Client: What is the target, and where on it does the binder sit? The target sequence is: MKKVFDWNNAKNKKLIKERHISFEAVVSLIESGNIIALVTGKGKYAHQKQFIVELNRYIYVIPFVEDEKKIFLKTIIPSRRLTKKFLSGGTGHEKI
The starting binder, a nanobody, is: QVQLQESGGGLVQAGGSLRLTCALSERTFQMGVNGWFRQPPGKEREFVASLFVWDGRTHYTDSVKGRFTISRDNAENTLYLQMNSLKTEDTAVYYCAAGYSRGSRSSSGYLYWGQGTQVTVSS

Predicted complex (target, then binder):
Amino acid sequence: MKKVFDWNNAKNKKLIKERHISFEAVVSLIESGNIIALVTGKGKYAHQKQFIVELNRYIYVIPFVEDEKKIFLKTIIPSRRLTKKFLSGGTGHEKI
Amino acid sequence: QVQLQESGGGLVQAGGSLRLTCALSERTFQMGVNGWFRQPPGKEREFVASLFVWDGRTHYTDSVKGRFTISRDNAENTLYLQMNSLKTEDTAVYYCAAGYSRGSRSSSGYLYWGQGTQVTVSS
């Protein structure tokens, strides 16, 4: 299954300017399978999903919605809490 | 909290089939990769198969290619390992695990593990 990624172009320009990260960079991670986790909303919010990804040793949350053909990315949110959870406290993923 | 529990292990004759099941307790938070590992008697735990949760891509160790199939039922939040054409060399404790794609063929890429289920293949 391959869906088309989409986003608001003005939002992307703002993210690049203010946070130095783009939807294109995030899509590259997702398409290569480099996803930390997928989060689904609870109950009536089950359509509200989030990609959790790592980029440059920091964790980002990418809220999105999808239909059968498209994935619409809403924004890119840096997460200090998840960075601490997955990158500084996670000893099991650093060696075999 | 992510918890994994294997079932479906047992004694089976060579040439037979067995399906392992792994129940994942958390439905709203899914790690990016699910995997199966095994520990043969007297040996270290080794990679068997992995599945990328987002796109369904799979990888297998060479010795099980064509015989084993990893799959996932998203509605049941369940991971499977279908094992066909079993050999005595497949005898091991089998573990399911959840992690993320970096290191998906290495145990170090997996954060959550089940307790294991014994598979014994008799000649």

Consultant: The target is a toxin from the PVC group of bacteria, perhaps only one domain of it. The site centres on the target's strand I36 to T40, with the loop G33 to I35 before it and helix residue F86 alongside. Numbering runs sequentially along each chain, not by an antibody scheme. In the starting model, binder residues T28, Q30 and G32 in CDR1 pair backbone to backbone with the target's T40, L38 and I36. CDR2 places W54 on the target's I30, I35, F51 and I71, and CDR3 adds Y100, S101, R102 and L111. All of this is computed, structures and outcomes alike: the verdicts reflect predicted interface quality, and no experiment backs them. Whether any of these designs really binds is unknown.

Client: Take the variant W54L/Y100R/L111Y, one change in CDR2 and two in CDR3. Is it likely to gain or lose affinity for the target?

Consultant: Likely to gain affinity, by prediction, so it becomes the baseline. L54 keeps I35 and F51 but gives up I30 and I71. R100 still rests on I36 and loses H93. Y111 stays against F86, as L111 did, and its side chain adds a hydrogen bond to F86's backbone. That polar reach may help, but the three changes came together and none can be credited alone.

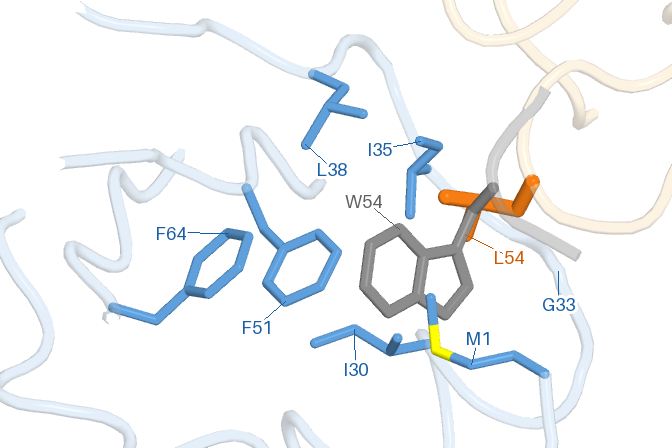
W54L in close-up, old side chain gray, new one orange, with target residues including I30, I35 and F51 in blue. Only one of the repeated predictions is pictured each time, with dashes for its possible hydrogen bonds; the text counts only contacts that most of the models share.

Client: Does L54K/G99L/Y112F confer improved recognition? L54 now sits on I35 and F51, while G99 and Y112 make only light contact, with I36 and with K85 and F86.

Consultant: No, predicted recognition worsens badly, and the baseline stands. The model no longer settles on a dependable way of docking, so there are no new contacts to read. A charged lysine is probably a poor match for the greasy patch under L54, though the other two changes may share the blame.

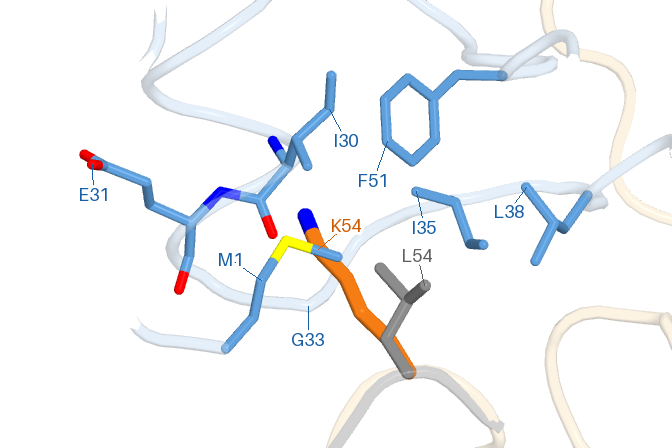
L54K laid onto the earlier design's pose, near target residues I35, L38 and F51.

Client: Say we engineer L54E/R100H/Y110K into the baseline. R100 lies on I36, and Y110 only grazes H93. Gain, loss, or no real change in binding?

Consultant: Loss, and a large one in the predictions; the baseline is unchanged. Again no trustworthy docked arrangement emerges. Glutamate carries the opposite charge to lysine but is just as ill suited to an oily patch, which may be part of the problem. The trio doesn't separate that from the changes at 100 and 110.

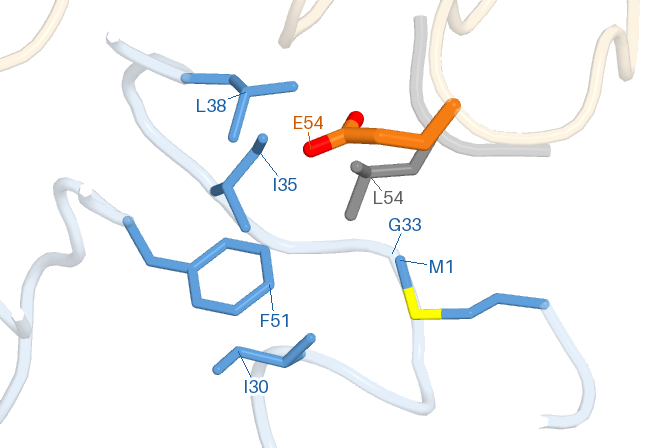
L54E laid onto the earlier design's pose, near target residues I35, L38 and F51.

Client: What is your verdict on S108N/G109K/Y111S, all in CDR3: a help, a hindrance, or neither?

Consultant: A hindrance, by prediction, so the baseline stays. K109 does form a salt bridge with the target's E94, where G109 had no steady contact. Against that, S111 only brushes F86, losing the tyrosine's packing and hydrogen bond, while N108 loses S108's light touch on T91 and H93. M31 also lets go of I36. The small serine probably leaves F86 poorly covered, and the new charge pair doesn't make up the total.

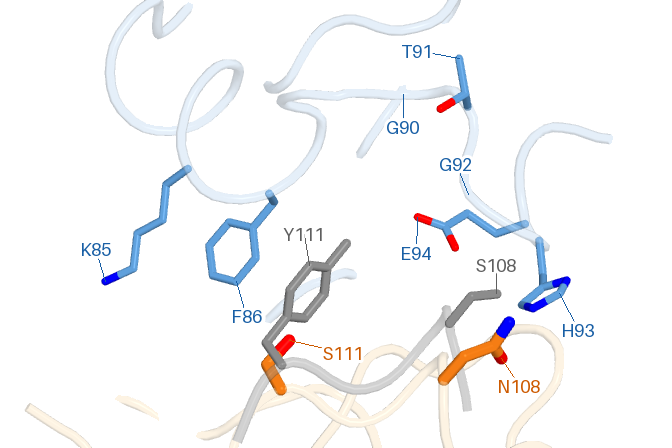
Y111S and S108N in close-up, with target residues F86, T91, H93 and E94.

Client: How does Q30V look for binding? Q30 is in CDR1, and its backbone pairs with L38.

Consultant: Promising: predicted binding improves, and this variant is the new baseline. V30 keeps the backbone hydrogen bond to L38. Elsewhere, S101 trades its hydrogen bonds with G33 and I35 for one with N34. Those contacts don't account for a gain; a less polar side chain may simply suit this spot better.

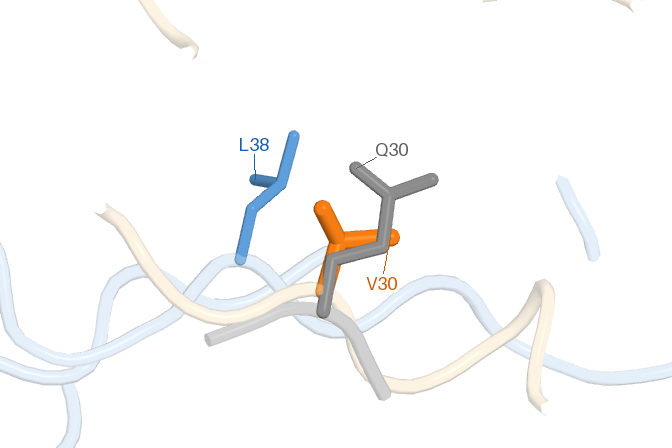
Q30V in close-up beside target residue L38.

Client: Is F52S/S106V/Y111V likely to gain or lose affinity? F52, in CDR2, lightly touches G33 and N34, and S106, in CDR3, has no steady contact.

Consultant: Likely to lose affinity, and heavily, on the predictions; the baseline holds. V111 still packs on F86 but cannot make the tyrosine's hydrogen bond to its backbone. S52 keeps only a faint touch on G33, and V106 contacts nothing steadily. S101 regains its bonds to G33 and I35, yet the result is still poor. Losing the tyrosine's polar group may matter, though the changes can't be told apart.

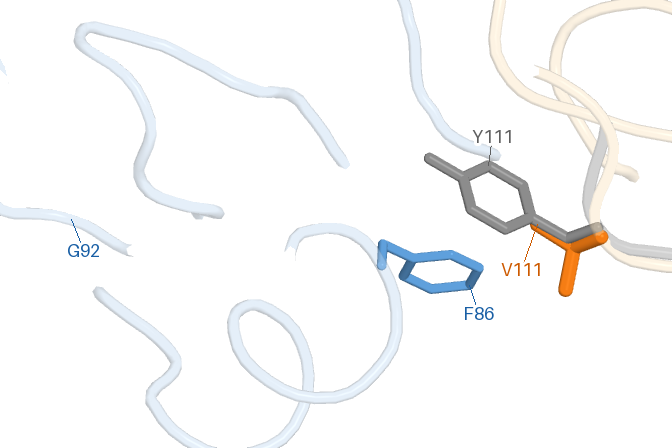
Y111V in close-up, with target residues F86 and G92.

Client: Does G32H/S106V/Y112L improve recognition of the target? G32 pairs through its backbone with I36.

Consultant: No, predicted recognition worsens sharply, so the baseline remains. H32 keeps that pairing and even gains packing on I35 and a hydrogen bond to G33's backbone, but the whole binder shifts on the target. L112 loses the light contact Y112 had with K85 and F86. A bulky side chain in place of glycine may push the binder out of position, though three changes are in play.

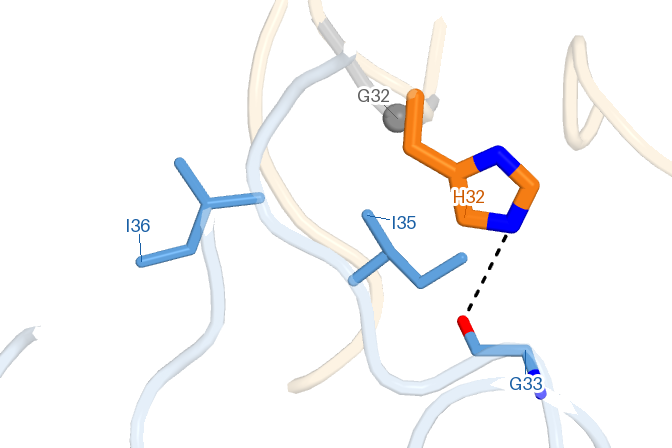
G32H in close-up, with target residues G33, I35 and I36.

Client: Say F52N goes in alone. Gain, loss, or no real change?

Consultant: No real change is predicted, and the baseline is kept. N52 swaps a loose aromatic touch on G33 and N34 for a hydrogen bond to G33's backbone. S101 also bonds to G33's backbone but no longer packs on N34, and R100 now packs on E54. The gains and losses may roughly cancel.

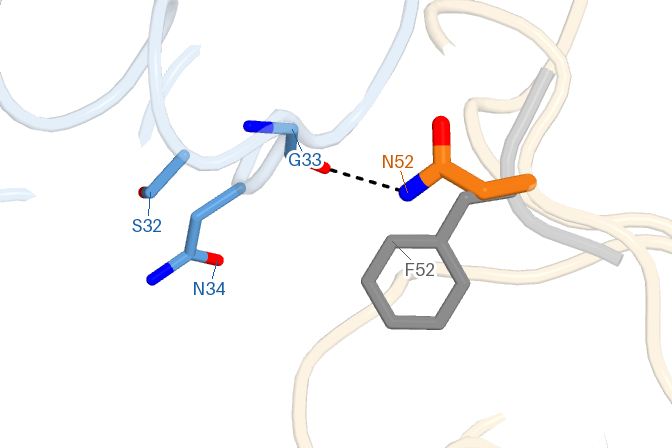
F52N in close-up, with target residues S32, G33 and N34.

Client: And F29I in CDR1, where F29 packs on A37, V39 and F86: a help, a hindrance, or neither?

Consultant: Neither, really, by prediction; the baseline stays. I29 keeps V39 but loses A37 and F86. The smaller side chain covers less, yet it is still greasy, which may be enough here.

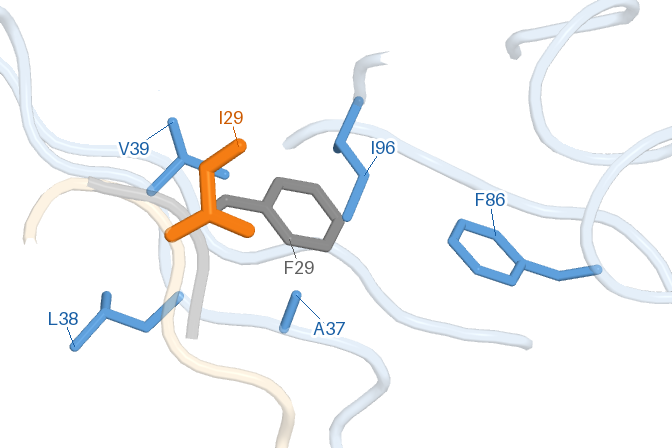
F29I in close-up, with target residues A37, V39 and F86.

Client: How does F29Y/G32T/G103S look? G103 is a CDR3 residue with no steady contact.

Consultant: Poor; predicted binding deteriorates badly, and the baseline is untouched. The model finds no reliable placement, so contacts can't explain the fall. One possibility is that tyrosine's added hydroxyl sits badly among greasy neighbours; another is the loss of glycine at 32. The trio leaves that open.

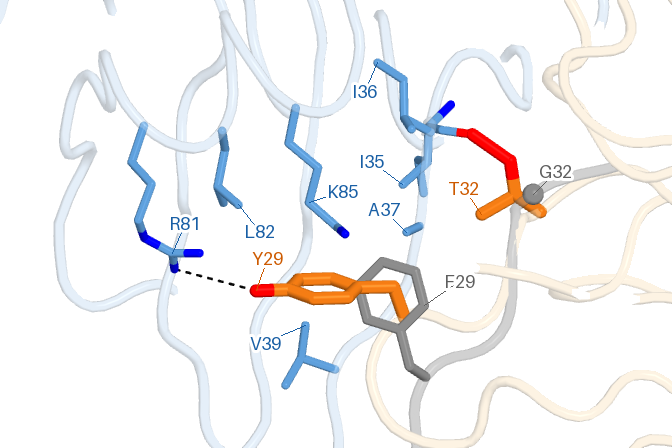
F29Y and G32T in close-up, with target residues I36, A37, V39 and K85.

Client: Is V30N, on its own, likely to gain or lose affinity?

Consultant: Likely to lose affinity, and by a wide margin in the predictions, so the baseline keeps V30. The docking itself becomes uncertain, and the backbone pairing with L38 can't be relied on. As a single change, this one is clear about position: polar asparagine appears to suit it far less than valine.

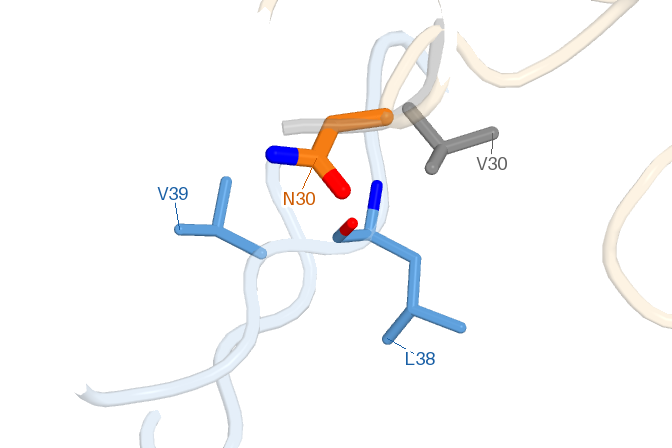
V30N in close-up, with target residues L38 and V39.

Client: Does S101L/S104V/S108R in CDR3 confer improved recognition? S101 bonds to and packs on N34; the other two have no steady contact.

Consultant: No, predicted recognition is far worse, and the baseline stands. L101 still packs on N34 but has no polar group to bond with it. V104 and R108 gain nothing steady, and T28's new packing on T40 doesn't rescue the design. The lost hydrogen bond is a plausible cause, not an isolated one.

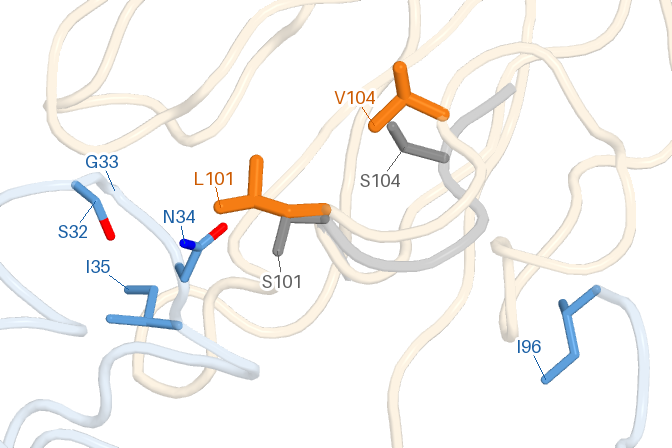
S101L and S104V in close-up, with target residues G33, N34 and I35.

Client: Say we engineer Y111A by itself. Gain, loss, or no real change?

Consultant: Loss, and a large one by prediction; the baseline keeps Y111. A111 drops both the packing on F86 and the hydrogen bond to its backbone, leaving faint touches on G92, H93 and E94. Y112 picks up I96, which doesn't compensate. Here the effect belongs to position 111 alone: alanine is probably too small to cover F86.

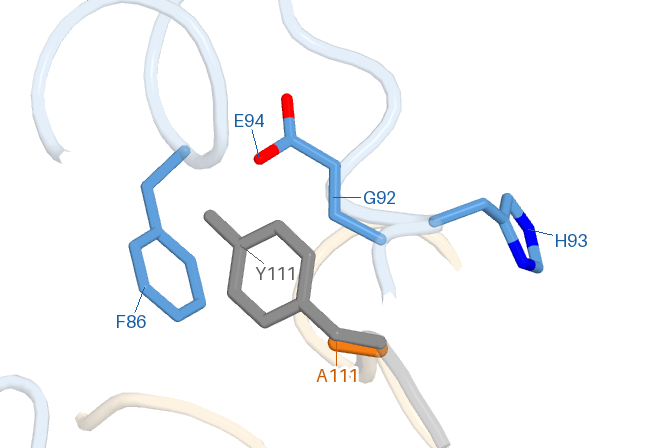
Y111A in close-up, with target residues F86, G92, H93 and E94.

Client: Your verdict on V33A/F52N/D55N? V33, in CDR1, has no steady contact, and D55, in CDR2, lightly touches S32 and G33.

Consultant: A help, by prediction, and the new baseline. N52 bonds to G33's backbone, and S101 recovers its hydrogen bonds with G33 and I35. The price is S101's bond to N34, R57's to S32 and R102's salt bridge with E54. A33 still touches nothing, and N55 contacts what D55 did. F52N alone made no real difference, so the gain needs V33A, D55N or the combination, and the contacts don't say which.

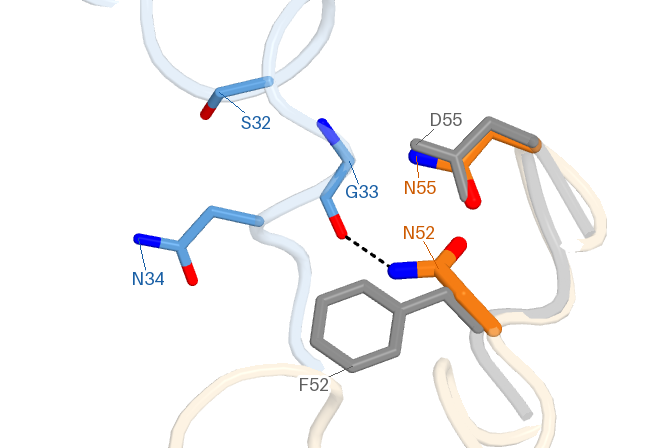
F52N and D55N in close-up, with target residues S32, G33 and N34.

Client: How does T28N look, with T28 pairing through its backbone with T40?

Consultant: Unremarkable, with predicted binding unchanged, so the baseline stays. N28 keeps the pairing, and its side chain adds hydrogen bonds to the backbone of T40 and G41 and packing on K42. Why those extras bring no gain isn't clear from the contacts.

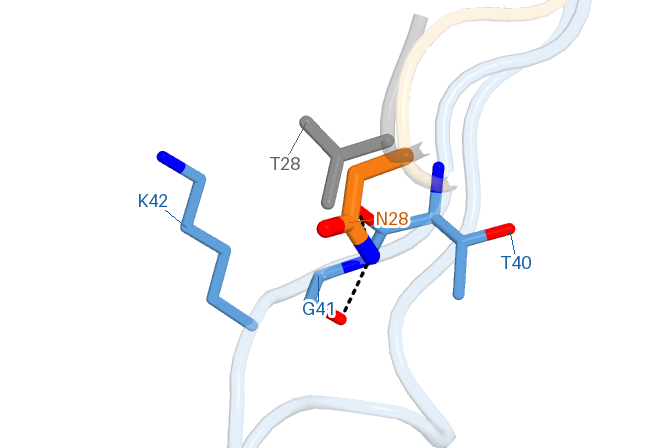
T28N in close-up, with target residues T40, G41 and K42.

Client: Is T28I/G32R/R102K likely to gain or lose affinity? R102 now packs on N34.

Consultant: Likely to lose affinity, and severely, in the predictions; the baseline holds. No dependable docked model results. Large, charged arginine in place of glycine 32 is a reasonable suspect, but the set doesn't single it out.

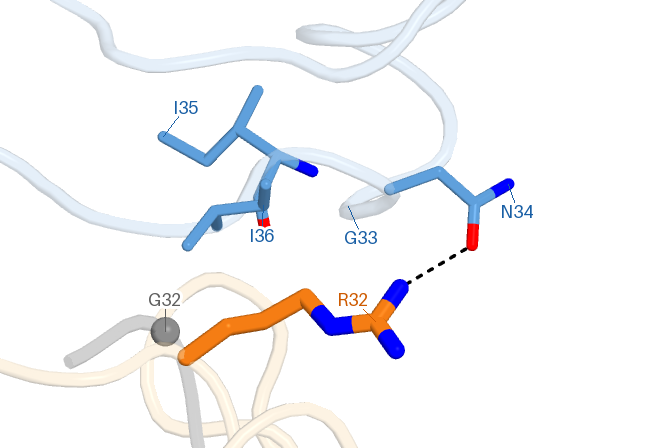
G32R in close-up, with target residues G33, N34, I35 and I36.

Client: Does S107P, in CDR3, improve recognition?

Consultant: No; predicted recognition is unaffected, and the baseline stays. Neither S107 nor P107 has a steady contact with the target, which fits the flat result.

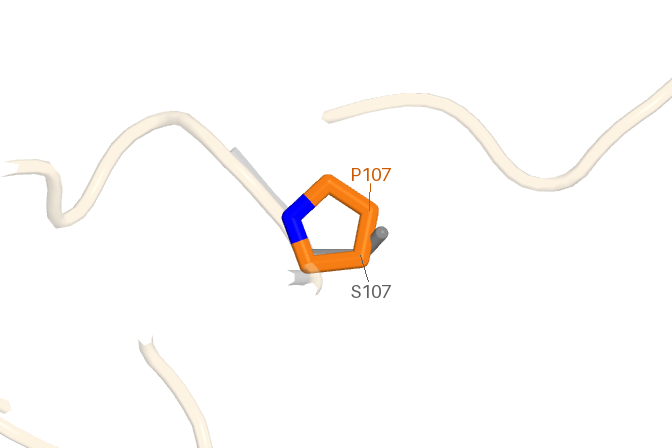
S107P in close-up; no target residue is close enough to be drawn.

Client: Which design comes out best overall?

Consultant: The V33A/F52N/D55N variant, which also carries W54L, Y100R, L111Y and Q30V. It is predicted to be far better than the start, with a confident modelled interface. Its sequence is: QVQLQESGGGLVQAGGSLRLTCALSERTFVMGANGWFRQPPGKEREFVASLNVLNGRTHYTDSVKGRFTISRDNAENTLYLQMNSLKTEDTAVYYCAAGRSRGSRSSSGYYYWGQGTQVTVSS

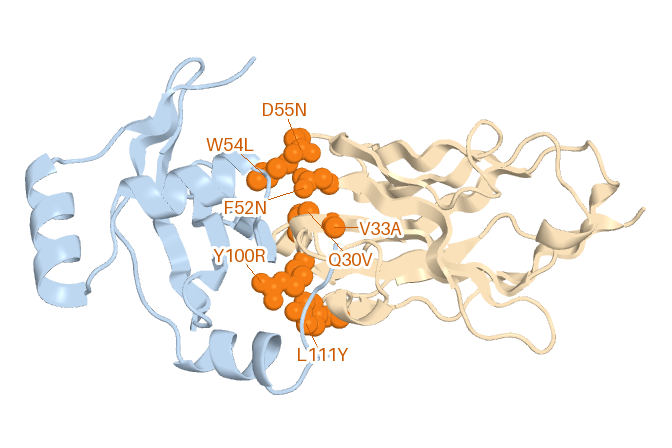
The whole final complex, target pale blue and binder pale orange, with the side chains that differ from the start as orange spheres.

Client: So what does this target want from a binder?

Consultant: The predictions favor a CDR1 that pairs by backbone with the strand I36 to T40. Position 30 should be valine: glutamine is weaker and asparagine much worse, each tested alone. Keep glycine at 32, since histidine, threonine and arginine all appear in sets that fail, though never alone. Position 29 wants a greasy side chain; phenylalanine and isoleucine score alike, while tyrosine appears only in a failing set. At 28, threonine and asparagine are equivalent.

Client: And CDR2 and CDR3?

Consultant: Position 111 carries the most weight in CDR3. Tyrosine both packs on F86 and bonds to its backbone; alanine alone is costly, and serine and valine sit in losing sets. Position 54 favors leucine against I35, and the sets bringing in lysine or glutamate there fail. Serine at 101 can bond to the G33 to I35 loop, and leucine there comes with a loss. Asparagine at 52 is tolerated and bonds to G33. R100 reaches I36 and E54 in the final model, though its own share is untested. Avoid charge on the greasy patch, bulk at 32, and trading Y111's hold on F86 for a new salt bridge elsewhere.